The target was an IraD/Gp25-like domain-containing protein from bacteria.

Target sequence: METKTKHLPPPPVTWPLLPVPDGSGRLRYPSLEESIRQCIRIILTTAPGEQLMRPGFGAGLGRFLHEPNTLGTRRRIHDAVLDALDRWEPRIQVEQVSVETVTDRRDQIRVEIRYRVLRTRRPARAALTMTLES

Starting minibinder: SDEEDEVRLPLPGPDDDGEPYGTAVIKKKGDRAHIEVTVEASFIAAALVFAPYIVDELRDQGVKEIEVKWVIV

Every structure here, and every call on whether an edit helped or hurt binding, was computed rather than measured.

## Design 1: Gly18Glu and Ala41Glu

By the model's reckoning, the Gly18Glu/Ala41Glu variant was a stronger binder than the start, and it became the reference for further edits. Both of the old loop residues had only grazed the target. Glu18 now formed a salt bridge with target Arg91, while Glu41 formed one with target Arg54 and lay against Trp88. Pairing acids with arginines probably helped, but the binder also shifted, and this design could not separate the two edits.

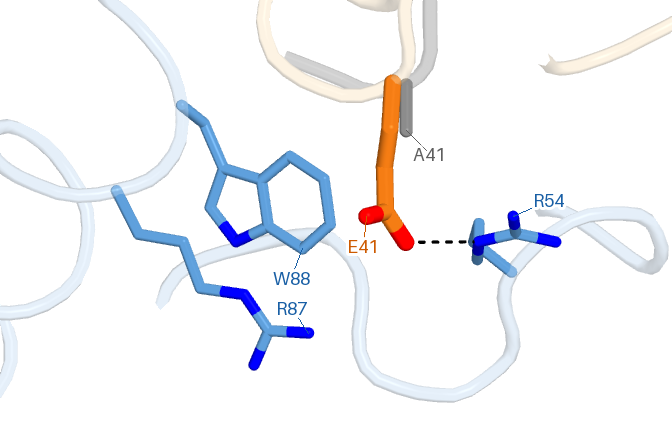
Ala41Glu, with the old side chain in gray, the new one in orange, and target Arg54, Arg87 and Trp88 in blue. Only one of the repeated predictions is pictured each time, with dashes for its possible hydrogen bonds; the description keeps to bonds found in a majority of the models.

## Design 2: Leu48Arg

With Leu48Arg in place, the binder was predicted to hold the target far more loosely. Leu48, on the binder's helix, had rested against target Ile42 and Phe57. Arginine kept the first contact and hydrogen-bonded to target Thr46, but lost Phe57 as the binder moved. A charge likely suited this greasy patch poorly.

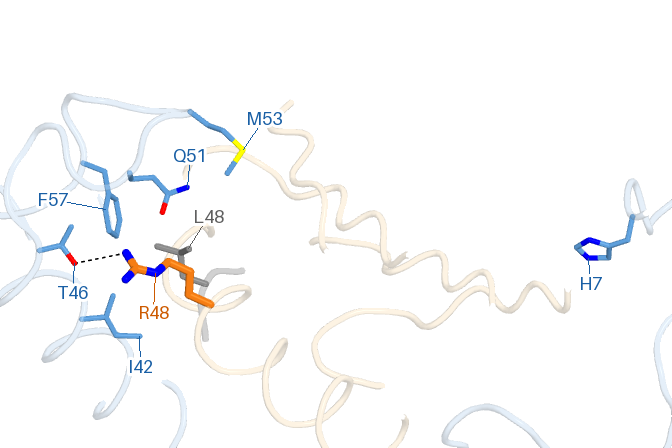
Leu48Arg near target Ile42, Thr46 and Phe57.

## Design 3: Ile26Tyr and Ser42Leu

The Ile26Tyr and Ser42Leu substitutions sharply reduced predicted affinity. The binder's strand residue Ile26 had contacted target Trp15, and its loop residue Ser42 had contacted target Pro90. Either larger side chain might have crowded its site, but the model could not place this binder reliably, leaving no new contacts to inspect.

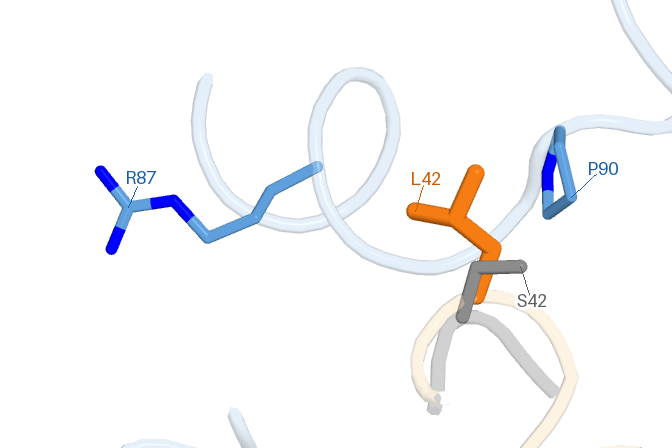
Ser42Leu with target Arg87 and Pro90.

## Design 4: Glu41Thr

Think of Glu41Thr as a large downgrade to modelled binding. Threonine still touched target Trp88, but offered Arg54 a hydrogen bond in place of a salt bridge. The binder shifted, and its Ile72 lost contact with that arginine too. This single edit suggested that glutamate's charge and reach mattered here.

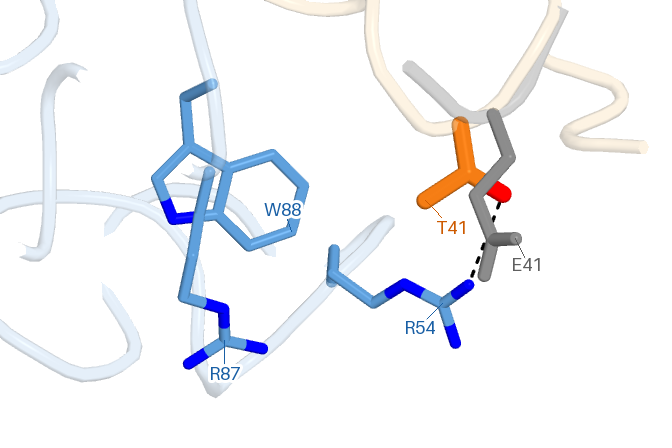
Glu41Thr beside target Arg54, Arg87 and Trp88.

## Design 5: Phe43Ser and Ile66Val

Per the model, binding after Phe43Ser and Ile66Val fell far below the reference. The binder's Phe43 had reached from a loop onto target Pro90 and Arg91, whereas its strand residue Ile66 had no consistent target contact. Losing the ring was the likelier cause, though the edits were not separated and no dependable bound structure emerged.

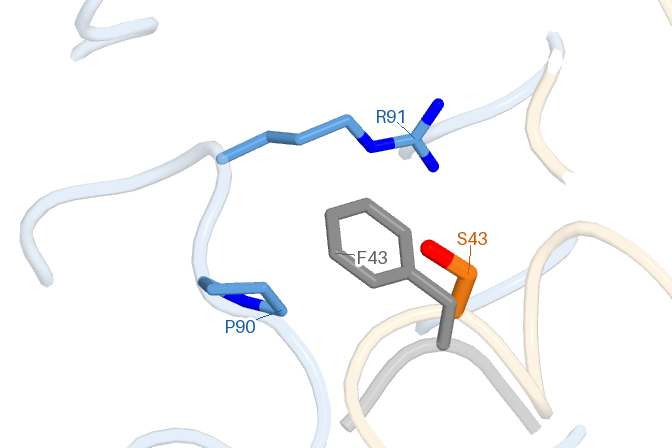
Phe43Ser with target Pro90 and Arg91.

## Design 6: Asp5Gln

On evaluation, Asp5Gln was predicted to bind more strongly than the reference, and it was carried forward. Asp5, on the binder's first strand, had no stable partner, and glutamine only brushed target Pro19. The binder settled differently, but so faint a contact did not explain the gain.

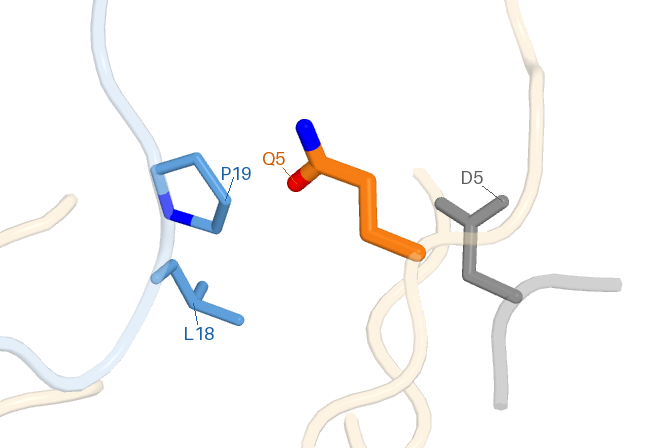
Asp5Gln near target Leu18 and Pro19.

## Design 7: Gly13Pro

The model rated Gly13Pro a stronger binder, making it the new reference. Glycine had skimmed target Tyr29, while proline nestled against both that ring and target Trp15. Proline packs well on aromatic faces and restricts the backbone, so it may also have steadied this binder loop.

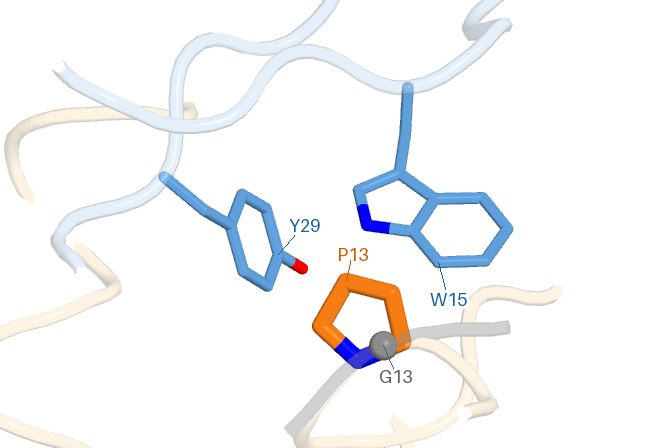
Gly13Pro with target Trp15 and Tyr29.

## Design 8: Ala46Glu

Once Ala46Glu was introduced, modelled binding became much looser. This helix alanine had scarcely met target Cys39 and Arg91. Glutamate contacted both and formed a salt bridge with the arginine, but binder Pro14, Tyr53 and Ile54 lost contacts with target Trp15, Tyr29 and Leu27, respectively. The larger, charged residue apparently disturbed the wider fit.

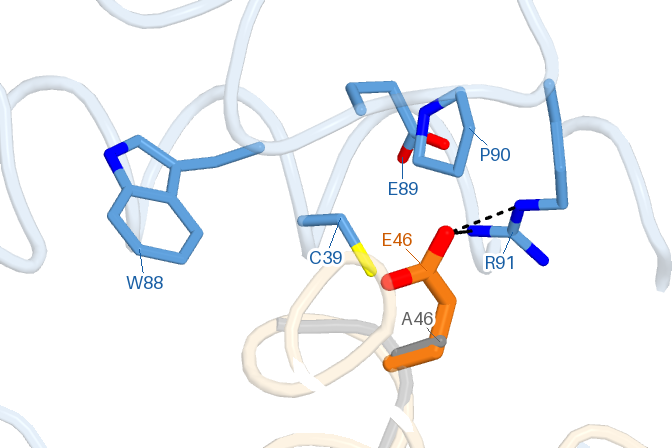
Ala46Glu near target Cys39, Trp88 and Arg91.

## Design 9: Glu18Val

The Glu18Val substitution was roughly neutral for predicted affinity, so the reference kept glutamate. Valine gave up the salt bridge to target Arg91 while preserving contact with target Arg119. That bridge therefore seemed dispensable, at least with a compact replacement.

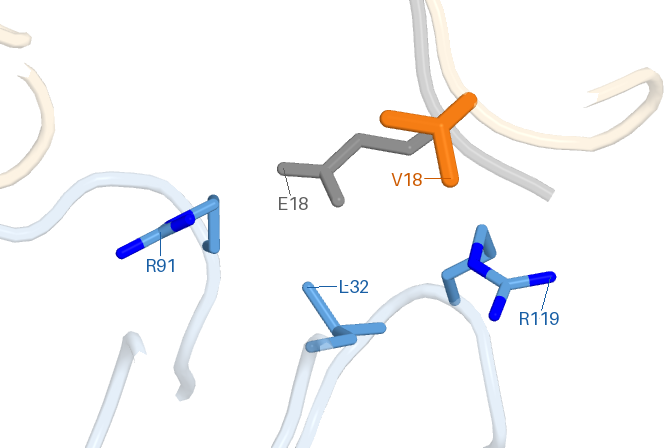
Glu18Val with target Leu32, Arg91 and Arg119.

## Design 10: Lys28Arg and Phe43Trp

Lys28Arg with Phe43Trp amounted to an upgrade in computed binding, and both edits joined the reference. On a binder strand, Arg28 reached target Leu18, where lysine had made no lasting contact in the previous reference. Binder Trp43 sat on target Pro90 and Arg91 as phenylalanine had, but with a broader ring. Either edit could have supplied the gain, which came despite binder Ile54 losing target Leu27.

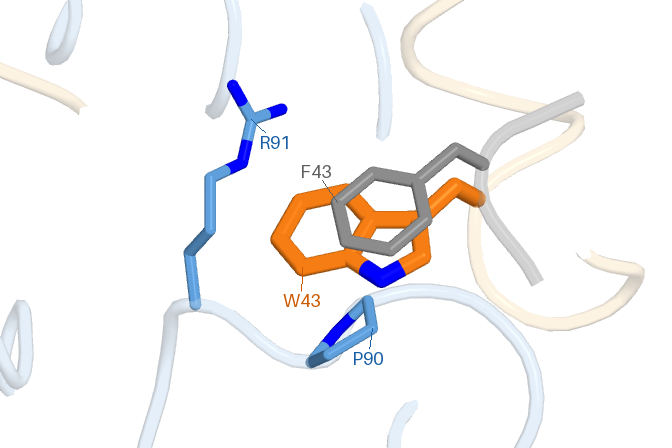
Phe43Trp beside target Pro90 and Arg91.

## Design 11: Gln5Met

After Gln5Met, predicted binding moved downward. Glutamine had by now only grazed target Leu18, while methionine lay along Pro19, Val20 and Pro21. Binder Val7 and Ile54 gained contacts too, but Leu48 lost target Met53. The added packing may have been worth less than that helix contact.

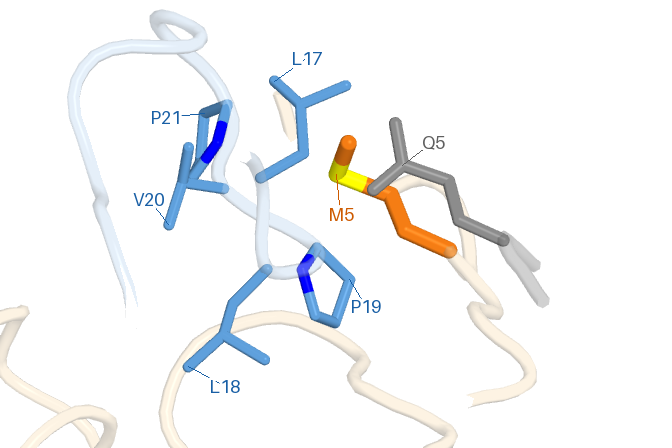
Gln5Met alongside target Leu18, Pro19, Val20 and Pro21.

## Design 12: Glu18Gly and Val49Leu

The binder carrying Glu18Gly and Val49Leu was computed to bind far more weakly than the reference. Glycine surrendered the contact with target Leu32 and the bridge to Arg91. On the binder's helix, Leu49 added target Ser35 and Ile42 to valine's partners, Gln38 and Cys39. A floppier loop, an overfilled helix site or both could have been responsible.

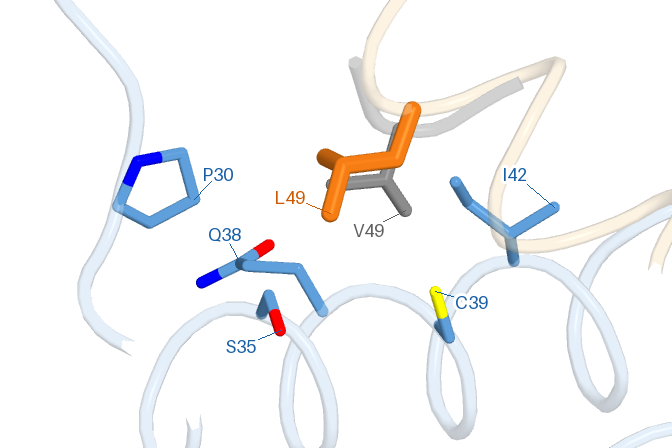
Val49Leu among target Ser35, Gln38, Cys39 and Ile42.

## Design 13: Gln5Val and Asp15Trp

By the model's estimate, the Gln5Val/Asp15Trp variant was a much weaker binder. Both old residues had made only glancing contacts, whereas valine met target Leu18 and the new loop tryptophan met target Leu32. However, binder Asp17 lost its backbone hydrogen bond to target Arg119, Glu18 its bridge to target Arg91, and Leu48 its contact with target Met53. Tryptophan may have displaced the loop, though neither edit was tested alone.

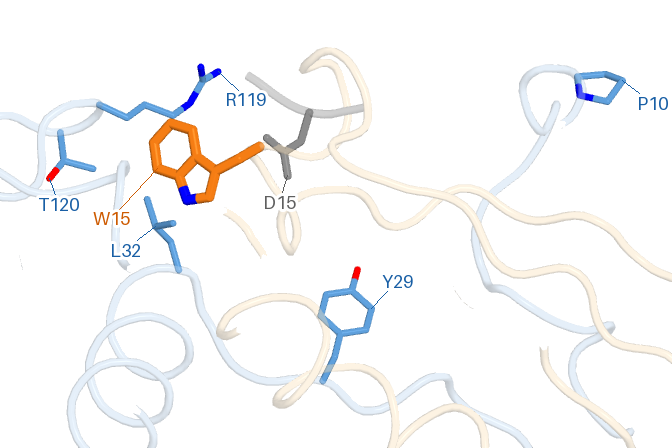
Asp15Trp near target Tyr29, Leu32 and Arg119.

## Design 14: Ser42Arg

With Ser42Arg, the binder was expected to bind about as before, and the reference stayed unchanged. Serine had lightly touched the target from Arg87 through Pro90, while arginine leaned on Pro90. This loop position seemed able to accommodate a long, flexible side chain without benefiting from it.

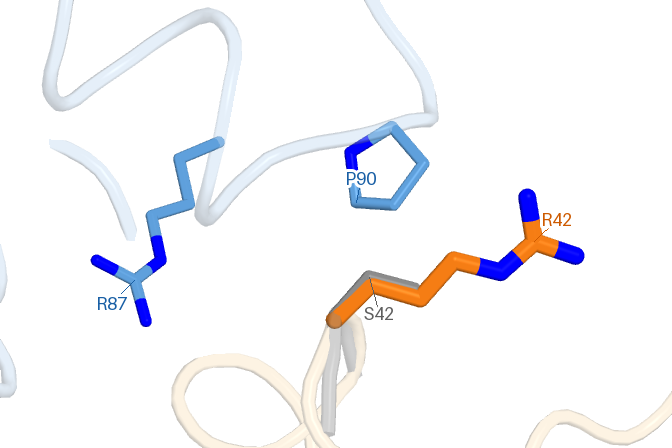
Ser42Arg with target Arg87 and Pro90.

## Design 15: Pro12Leu

The Pro12Leu substitution greatly reduced computed affinity. Proline had sat against target Tyr29, which leucine hardly reached. The binder shifted, bringing its Pro14 onto that tyrosine but breaking the links from its Asp17 and Glu18 to target Arg119 and Arg91. Proline's rigidity probably helped organize the whole loop.

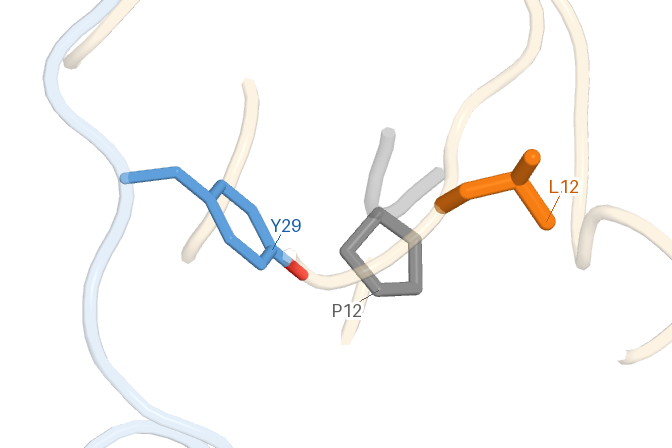
Pro12Leu beside target Tyr29.

## Design 16: Glu18Lys

Think of Glu18Lys as a steep downgrade to predicted binding. Lysine lost the contact with target Leu32 and the Arg91 bridge, and found no steady partner. Binder Asp15 and Asp17 gained salt bridges to target Arg119, although Asp17 lost its backbone hydrogen bond there. Since valine had been tolerated, a positive charge near the target's arginines was a likelier problem than the missing bridge alone.

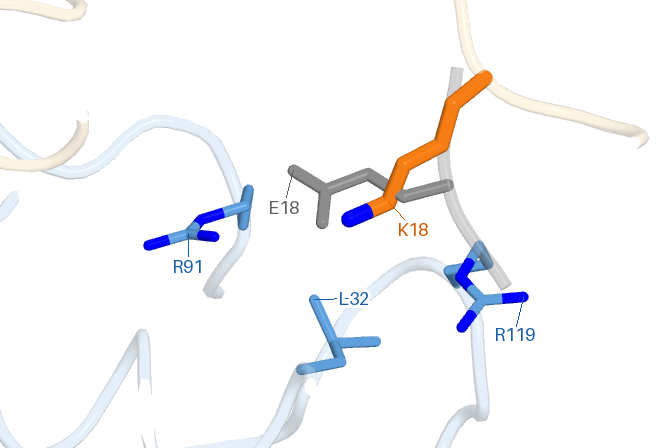
Glu18Lys with target Leu32, Arg91 and Arg119.

## Design 17: Glu18Trp

Per the model, binding after Glu18Trp dropped far below the reference. Tryptophan traded the salt bridge for packing across target Leu32, Arg91 and Arg119, while binder Leu9 switched from target Leu27 to Leu17. Given the valine result, excess bulk was a plausible cause.

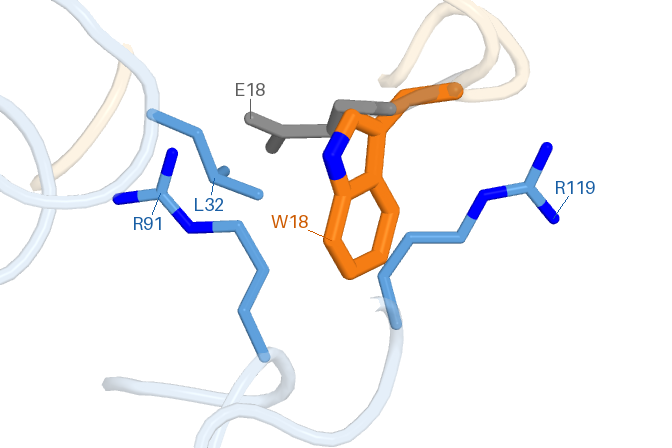
Glu18Trp among target Leu32, Arg91 and Arg119.

## What the predictions favored

Design 10 was the best overall, with far stronger predicted binding than the start and a confidently modelled interface. It carried Asp5Gln, Gly13Pro, Gly18Glu, Lys28Arg, Ala41Glu and Phe43Trp.

Final sequence: SDEEQEVRLPLPPPDDDEEPYGTAVIKRKGDRAHIEVTVEESWIAAALVFAPYIVDELRDQGVKEIEVKWVIV

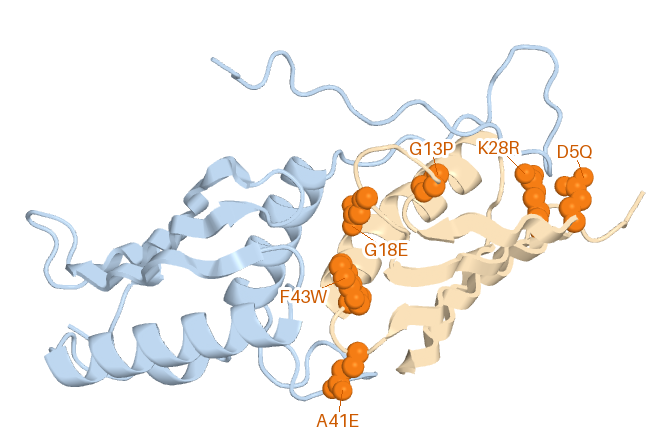
The final complex, with the target in pale blue, the binder in pale orange and side chains that differ from the start as orange spheres.

The predictions favored a largely nonpolar binder helix face, with Ile44, Ala45, Leu48 and Val49 covering the patch around target Cys39, Met53 and Phe57, and a small residue at binder position 46. Around target Tyr29 they favored rings: binder Pro12 and Pro13, alongside the unedited Phe50 and Tyr53.

Near the target's arginines, the preferred binder had glutamate at 41 to pair with Arg54 and Arg87, and probably needed an aromatic at 43 over target Pro90 and Arg91. Binder position 18 accepted glutamate or valine, and glutamine did best at 5, for unclear reasons.

The model argued against arginine at binder position 48, glutamate at 46, lysine or tryptophan at 18, and leucine at 12. Extra contacts at an edited site often failed to improve predicted binding when established ones elsewhere gave way.